# Editing a minibinder against a Nocardia Knr4/Smi1-like protein

The target, a Knr4/Smi1-like domain-containing protein from Nocardia, or possibly one domain of it: MSFVADLVADLRRKGLTGPAQVKGCTAEEINALMEAQGVTSLPESYREFLECMGKDPYWLSQMGEWDYDWLLESKSLAREVVVEDYAGDFDGLEDIFVFQTHQGYMFYFFRGENLKDPDPRFYIFDGSRPIRLSDSTFNRWLSGLARYLPTELEMRNRNR

The starting binder, 77 residues long: RRRRRIKFDEDEFYDYARDAFDVVKPRVPNLSPSDKIELVLAFMERVRNILELFKLSDEYKEKFEKIIEEARELLNQ

Predicted structure:
């Protein structure tokens, strides 16, 4: 069983998937996403994320857009951020895969060798130079989100 | 469809982190040692992710680091 599948099974056992339930992508949906973003490979860890929860990962992140339907357009939005908002040049970034955006001011992505790495660190574009690289791999970062989820849900209940 | 126009506001992220700590801190005295470690480490990792992933001013980086240190001290109780 994969790391992400084990993570999701643990969340379900703990009752942390809510009434909306996490929902994964089909192979056809993953292929459509790769085509929409113009890549031919994805990190093993990220593909497992898509398979297990990519259609509805909502419960793990409240501050970013990273679900399948959004990601079909996310590279176009990233281009707008770089070019229009930061007056930058997207030529070195045409081969990236954007996996999360944050309301049009920053985004996370994989590029080049990362796309073939089983569990890469990822890049963060926020207008800073040089473009930053995460400290954590995708799986480690995802695991941290899962461990924090009980606290996030409690905050939501108190701030209703 | 439409571009976002909401500006990044580090003060809102700080309020979020401080509110989260207010949820975590009062629970710690009533937890087993292992549950305390799990809760506090998960919180600290969340705050470190904010520090890592968002472009914060030096002033706010220091504020977030102080939250992490306050949380770390809960593990020593």
């Amino acid at each position: 069983m994969s790391f992400v599948a084990d993570l999701v099974a643990d969340l379900r056992r703990k009752g942390l998937t809510g009434p909306a339930q996490v929902k994964g992508c089909t192979a056809e949906e993953i292929n459509a996403l790769m085509e929409a973003q113009g890549v031919t490979s994805l990190p093993e860890s990220y593909r497992e994320f898509l398979e297990c929860m990519g259609k509805d990962p909502y419960w793990l992140s409240q501050m970013g857009e990273w679900d399948y339907d959004w990601l079909l357009e996310s590279k176009s939005l990233a281009r707008e951020v770089v070019v229009e908002d930061y007056a930058g040049d997207f030529d070195g970034l045409e081969d990236i895969f954007v996996f999360q955006t944050h309301q049009g001011y920053m985004f996370y992505f994989f590029r080049g060798e990362n796309l073939k790495d089983p569990d890469p660190r990822f890049y963060i574009f926020d207008g800073s130079r040089p473009i930053r690289l995460s400290d954590s791999t995708f799986n480690r970062w995802l695991s941290g989100l899962a461990r924090y989820l009980p606290t996030e849900l409690e905050m939501r209940n108190r701030n209703r | 469809r439409r571009r976002r126009r909401i500006k990044f506001d580090e003060d809102e992220f700080y309020d979020y982190a401080r509110d989260a700590f207010d949820v975590v801190k009062p629970r710690v005295p009533n937890l087993s040692p292992s549950d305390k470690i799990e809760l506090v480490l998960a919180f600290m990792e969340r705050v470190r992710n904010i520090l890592e992933l968002f472009k914060l001013s030096d002033e706010y980086k220091e504020k977030f680091e102080k939250i992490i240190e306050e949380a770390r001290e809960l593990l020593n109780q």

The site mixed helices, strands and loops. Its helical part included the target's Arg140, Leu145, Arg147, Tyr148 and Met155, along with the acidic Glu80, Glu84 and Asp85. Strands supplied His102, Tyr105, Met106 and Tyr108, and loops added Gln103, Asp126 and Arg132.

All structures and binding effects described here came from calculation, not experiment. Each mutant was made from the best design up to that point, called the reference, and compared with it. The first reference was the starting binder, which could not be placed on the target with confidence.

## Glu38Arg

Glu38Arg came out behind in the prediction. It reversed a charge on the binder's second helix, but neither version had a reliable binding mode, so no particular contact could be blamed.

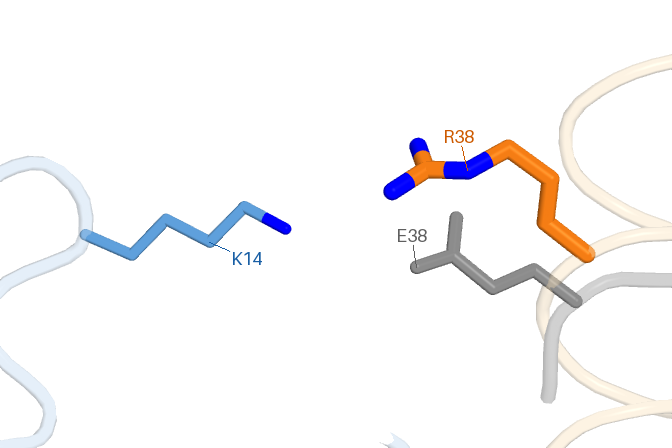
Glu38Arg near the target's Lys14, with the old side chain in gray, the new one in orange and target residues in blue. These views use one predicted model apiece and draw its polar contacts as dashes; some don't hold up in repeat predictions, and the text doesn't count them.

## Glu45Val + Arg46Met

Glu45Val + Arg46Met was predicted to destabilize the complex. Adjacent charged residues on the second helix became hydrophobic. The binder's placement remained uncertain, and the effects of the two edits could not be separated.

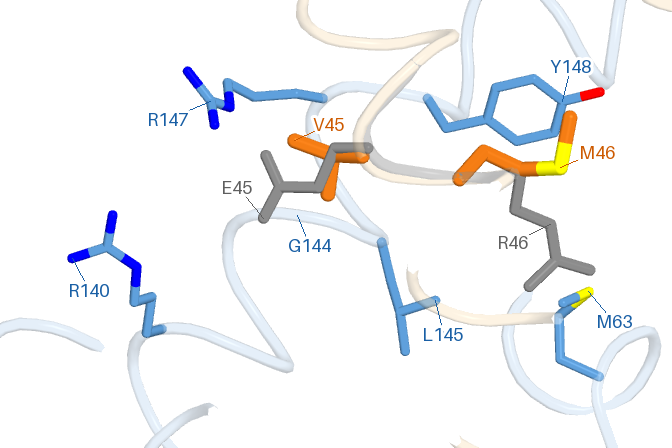
Glu45Val + Arg46Met with the target's Arg140, Leu145, Arg147 and Tyr148.

## Glu45Leu

Glu45Leu also fell behind in the prediction. Leucine suits a helix better than valine does, but it likewise removed the negative charge. There were no dependable contacts to explain the result.

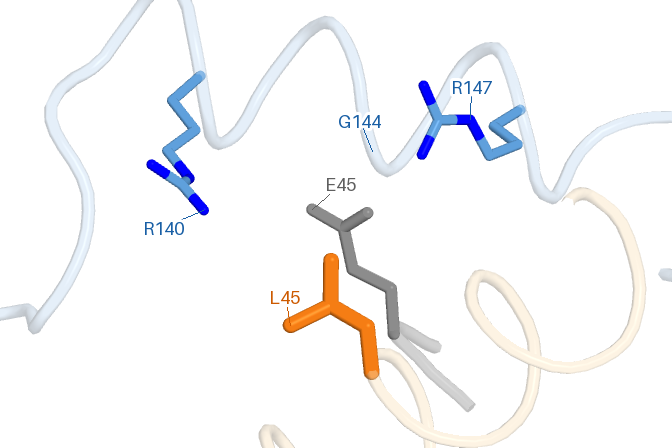
Glu45Leu with the target's Arg140, Gly144 and Arg147.

## Ala20Leu + Phe43Tyr

The prediction put Ala20Leu + Phe43Tyr behind the reference. The pair added bulk to the binder's first helix and a hydroxyl to its second, without producing a well-defined interface.

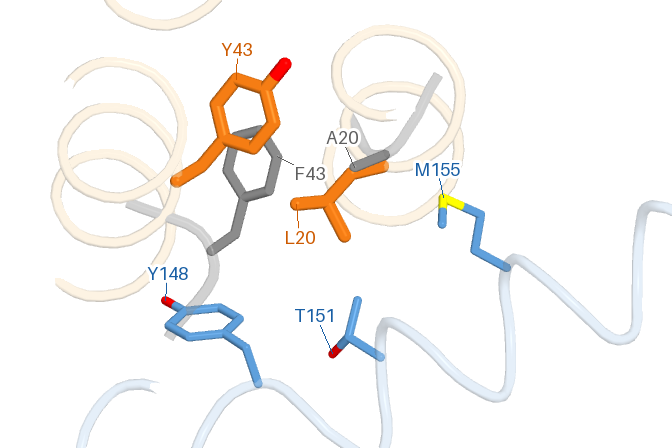
Ala20Leu + Phe43Tyr with the target's Tyr148, Thr151 and Met155.

## Val23Lys + Leu53Met

With Val23Lys + Leu53Met, the complex was predicted to be less stable. The first helix gained a positive charge, and the end of the second gained a more flexible hydrophobic side chain. How the binder sat on the target was still unresolved.

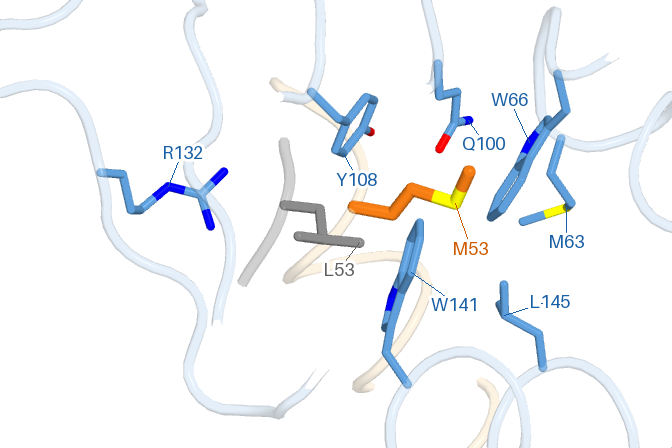
Leu53Met with the target's Met63, Tyr108, Arg132 and Trp141.

## Tyr16Phe

Tyr16Phe came out behind in the prediction. This first-helix edit kept the aromatic ring but removed the hydroxyl that lets tyrosine form hydrogen bonds. Neither model was certain enough to show whether that was the cause.

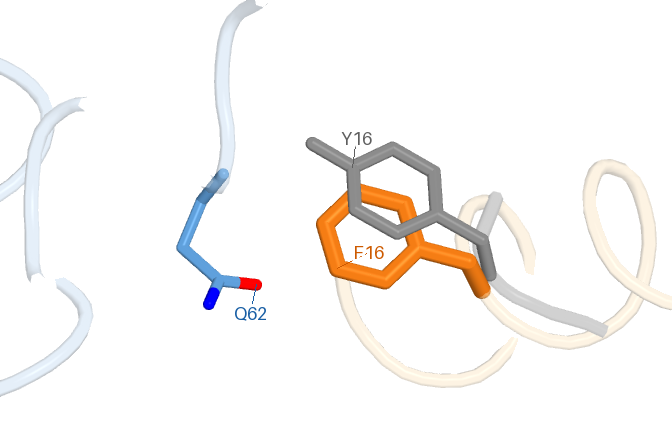
Tyr16Phe near the target's Gln62, with the old binder superimposed on the new pose.

## Glu45Ala + Leu53Phe

Glu45Ala + Leu53Phe was predicted to destabilize the complex. On the second helix, an acid became a methyl group and a leucine became an aromatic ring. Again no trustworthy interface emerged, and the starting binder remained the reference.

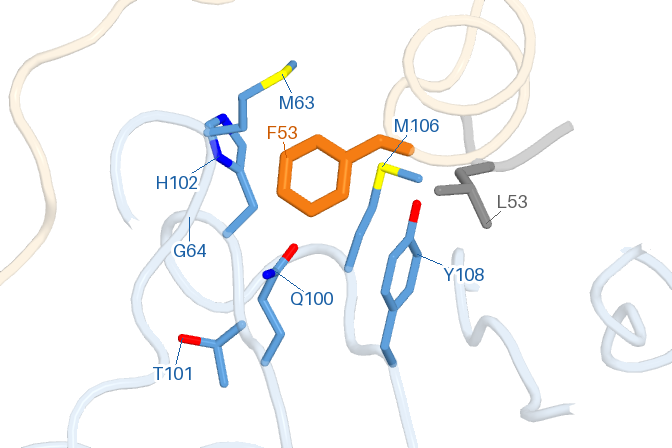
Leu53Phe with the target's Met63, His102, Met106 and Tyr108.

## Leu41Ser + Phe54Tyr

Leu41Ser + Phe54Tyr came out far ahead in the prediction, and the binder now had a well-defined place on the target. Ser41, on the second helix, formed a hydrogen bond with the target's Arg147. Tyr54, in the loop after that helix, hydrogen-bonded to the target's His102 and nestled against His102, Tyr105 and Met106.

Both edits introduced a hydroxyl. A small polar residue plausibly suited the charged Arg147 better than leucine had, while tyrosine offered a polar group without giving up the ring. Since they came together, neither could take the credit alone. This mutant became the reference.

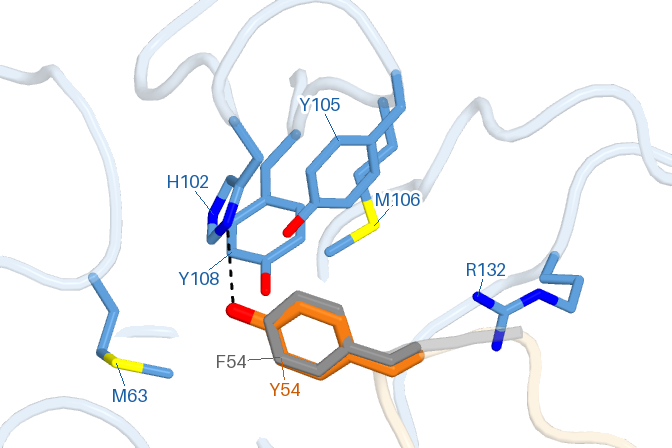
Phe54Tyr with the target's His102, Tyr105, Met106 and Tyr108.

## Glu38Leu

Glu38Leu was predicted to destabilize the complex severely. The binder's Glu38 had formed a salt bridge with the target's Arg147, which leucine could not replace, and the mutant no longer had a reliable binding mode. This suggested that the charge pair helped hold the second helix in place.

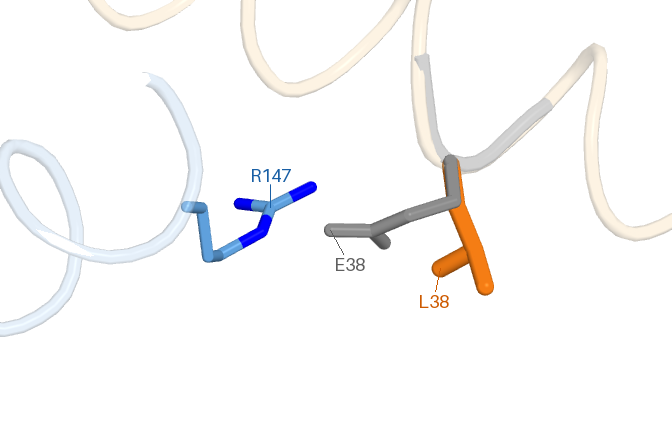
Glu38Leu beside the target's Arg147, with the mutant superimposed on the earlier design's pose.

## Lys55Pro

Lys55Pro was predicted to stabilize the complex. Both the old and new loop residues rested against the target's Asp126. Elsewhere, the binder's Arg46 gained contact with the target's Leu145 and its Arg5 gained a salt bridge to Glu84, while its Arg3 lost one to Glu80.

Proline restricts the backbone, so it may have steadied the loop carrying Tyr54, although the contacts did not establish this. The edit was carried forward, joining Ser41 and Tyr54 in the reference.

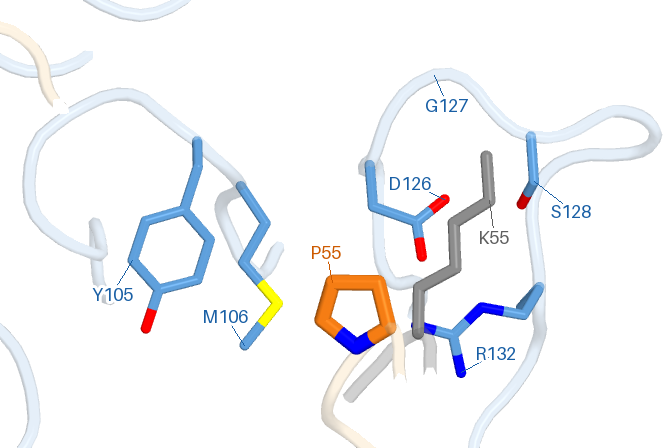
Lys55Pro with the target's Tyr105, Met106, Asp126 and Arg132.

## Ile6Lys + Arg46Phe

Ile6Lys + Arg46Phe fell behind in the prediction. In the binder's N-terminal loop, Lys6 preserved isoleucine's contact and backbone hydrogen bond with the target's Gln103. On the second helix, Arg46 had touched the target's Leu145 and Tyr148, whereas Phe46 met only Tyr148.

The binder's Tyr16 also lost its packing against Tyr148, and its Tyr54 lost the hydrogen bond to His102, though its Phe13 picked up contact with that histidine. The changes pointed toward position 46, but this pair alone could not settle the matter.

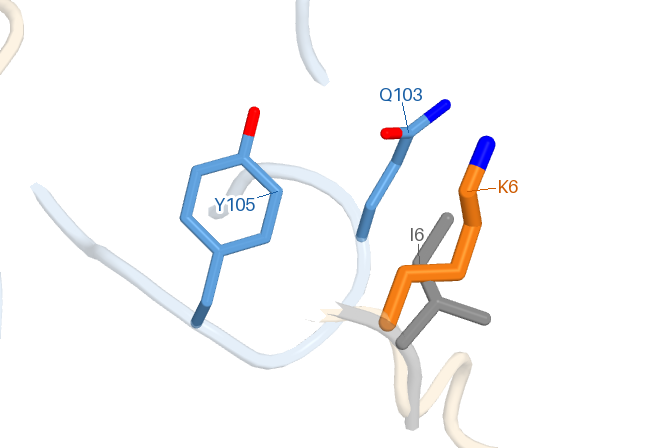
Ile6Lys with the target's Gln103 and Tyr105.

## Asp19Glu

Asp19Glu came out about level in the prediction and was not kept. Either acid on the first helix leaned against the target's Met155, so the extra methylene appeared to add little.

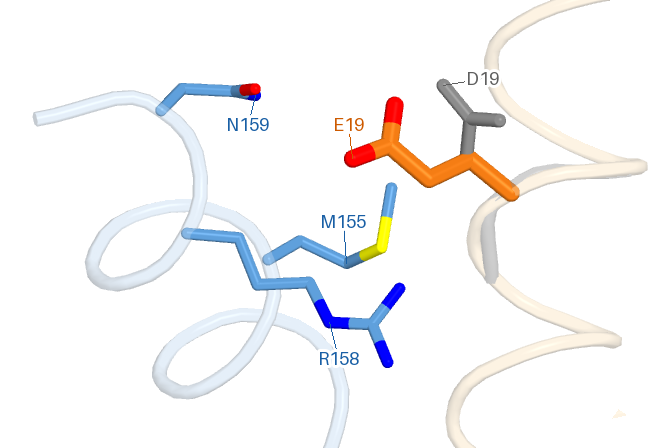
Asp19Glu with the target's Met155, Arg158 and Asn159.

## Arg46Phe

On its own, Arg46Phe came out far behind in the prediction. Position 46 again kept the target's Tyr148 but lost Leu145, and the binder's Tyr16 again lost its packing against Tyr148. Tyr54 gained a backbone hydrogen bond to the target's Arg129, while the binder's Lys61 came near that same positive charge.

Arginine's long, flexible side chain can make nonpolar contacts, and it probably fitted here in a way that a rigid ring could not. The contacts did not clearly explain why the penalty was larger without Ile6Lys.

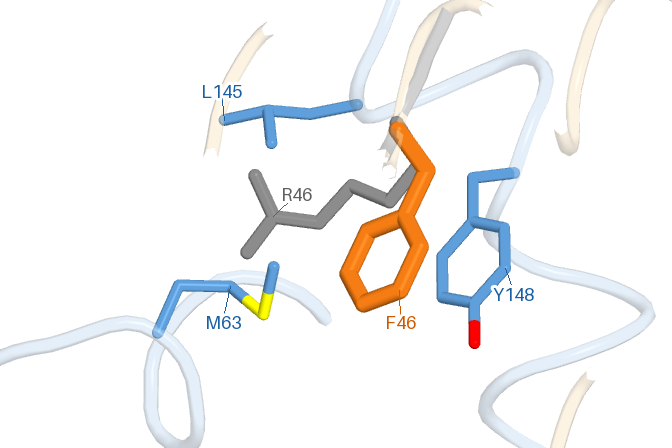
Arg46Phe with the target's Met63, Leu145 and Tyr148.

## Phe8Ile

Phe8Ile left the predicted stability essentially unchanged and was not adopted. Both loop residues lay against the target's Tyr105. The binder's Arg5 lost its salt bridges to Glu80 and Glu84, and its Ile6 lost the backbone hydrogen bond to Gln103. Meanwhile, its Ile50 and Tyr54 reached the target's Met63, and its Pro55 reached Tyr105. The gains may have offset the losses, or the lost bonds may have contributed little.

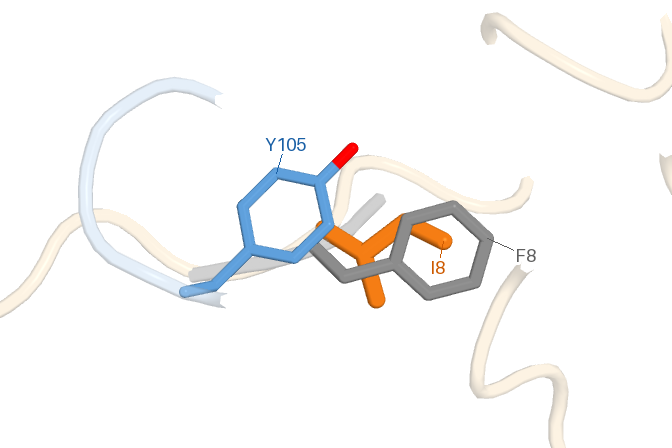
Phe8Ile beside the target's Tyr105.

## Phe8Met + Glu38Trp

A large destabilization was predicted for Phe8Met + Glu38Trp. Met8 touched the target's Gln103 instead of Tyr105, and Trp38 traded the salt bridge to Arg147 for packing against Arg147 and Pro150. The binder also lost the bridge from Arg5 to Glu84, the backbone bond from Ile6 to Gln103 and the contact from Tyr54 to Tyr105.

New contacts from the binder's Tyr16 to Met63 and Val23 to Thr151 did not compensate. The result fitted a need for an acid at position 38, as with Glu38Leu, although Met8 may have shared the blame.

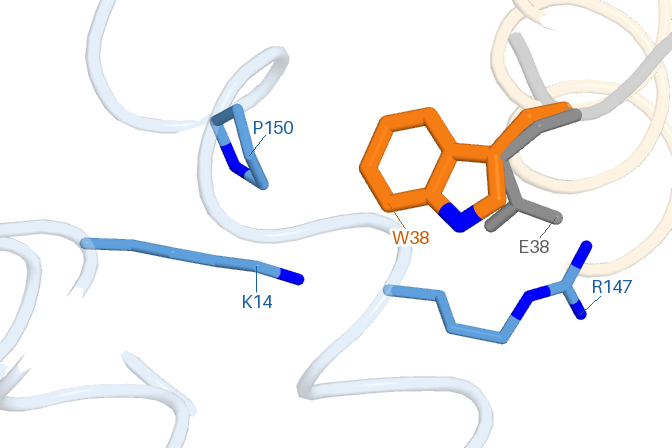
Glu38Trp with the target's Lys14, Arg147 and Pro150.

## Arg5Ala + Phe43Leu

Arg5Ala + Phe43Leu roughly tied with the reference in the prediction and was not retained. Arg5 had formed salt bridges with the target's Glu80, Glu84 and Asp85, whereas alanine merely grazed Gln103 and Gly104. Position 43 only brushed Tyr148 before and after. The binder's Tyr16, Ala20 and Val23 gained contacts with Met63, Tyr148 and Thr151, respectively.

Salt bridges from a flexible terminus often contribute little because water competes for the charges. That may have applied here, though the new packing could have masked a cost.

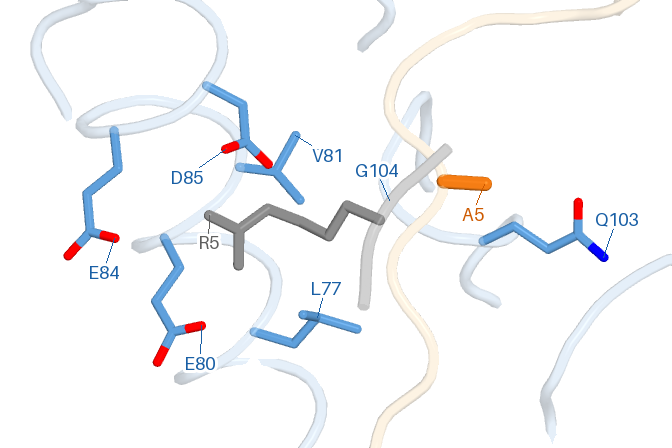
Arg5Ala with the target's Glu80, Glu84, Asp85, Gln103 and Gly104.

## Ile6Lys

Ile6Lys alone made no appreciable difference to the prediction, so the reference stayed. The contact and backbone hydrogen bond with the target's Gln103 survived, as expected for a bond that uses no side-chain atoms. This supported Arg46Phe as the costly half of the earlier pair.

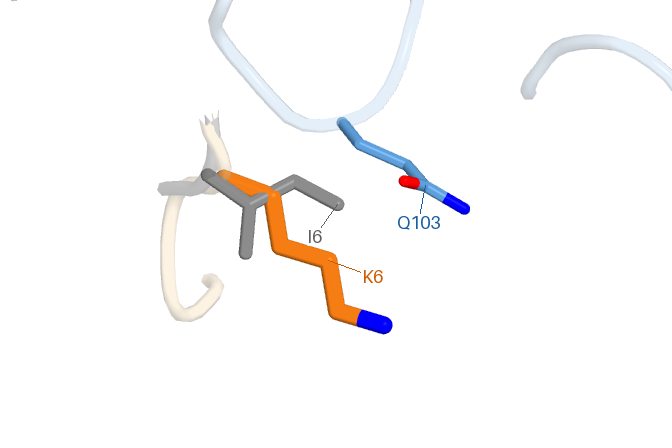
Ile6Lys beside the target's Gln103.

## Phe43Tyr

Phe43Tyr finished about even in the prediction and was not carried forward. Either ring made only glancing contact with the target's Tyr148, and the binder's Arg3 gained a contact with Leu77. Position 43 seemed too peripheral for the hydroxyl to matter.

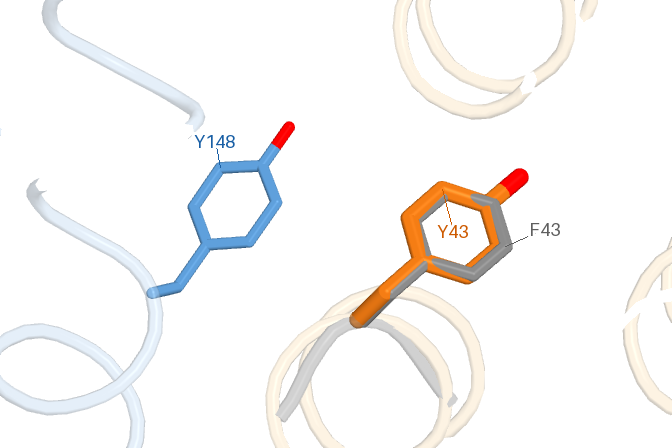
Phe43Tyr beside the target's Tyr148.

## The resulting design

The best design carried Leu41Ser + Phe54Tyr + Lys55Pro. It came out far ahead of the starting binder in the prediction and had a confidently modelled interface.

Its sequence: RRRRRIKFDEDEFYDYARDAFDVVKPRVPNLSPSDKIELVSAFMERVRNILELYPLSDEYKEKFEKIIEEARELLNQ

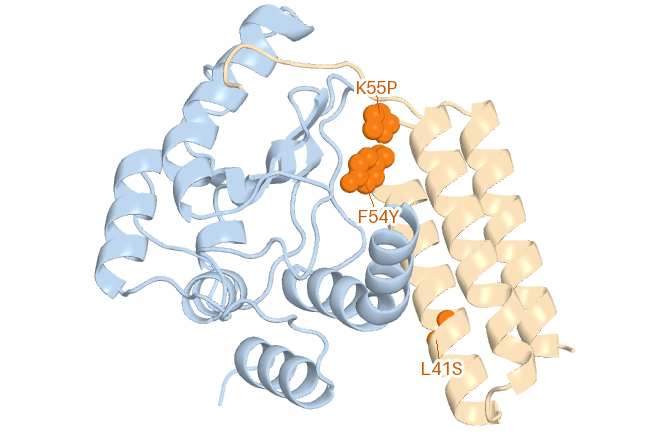
The whole final complex, with the target in pale blue, the binder in pale orange and the side chains that differ from the start as orange spheres.

## What this target wants from a binder

The predictions favored polar partners for the target's Arg147: a salt bridge from the binder's Glu38, a hydrogen bond from Ser41, and another salt bridge from Glu45, which also reached Arg140. The evidence was strongest for Glu38. Every mutant lacking Glu45 fell behind too, but all were tested before a reliable binding mode appeared. Next door, the predictions preferred the flexible Arg46 against the target's Leu145 and Tyr148.

At the target's strands, they favored an aromatic ring with a hydroxyl at binder position 54, introduced together with Ser41 and followed by proline at 55. The binder's Leu53 supplied hydrophobic contact with Tyr108, Phe122 and Ile124. On its first helix, Tyr16 hydrogen-bonded to the target's Tyr148 and Glu152 and joined Ala20 and Val23 around Met155. Edits at 16, 20, 23 and 53 fared poorly, though they too were tried only on the starting binder, and mostly in pairs.

Binder positions 5, 6, 19 and 43 tolerated the substitutions tried, and position 8 accepted isoleucine, all without predicted gain. The predictions argued most firmly against removing the acid at 38 or placing phenylalanine at 46.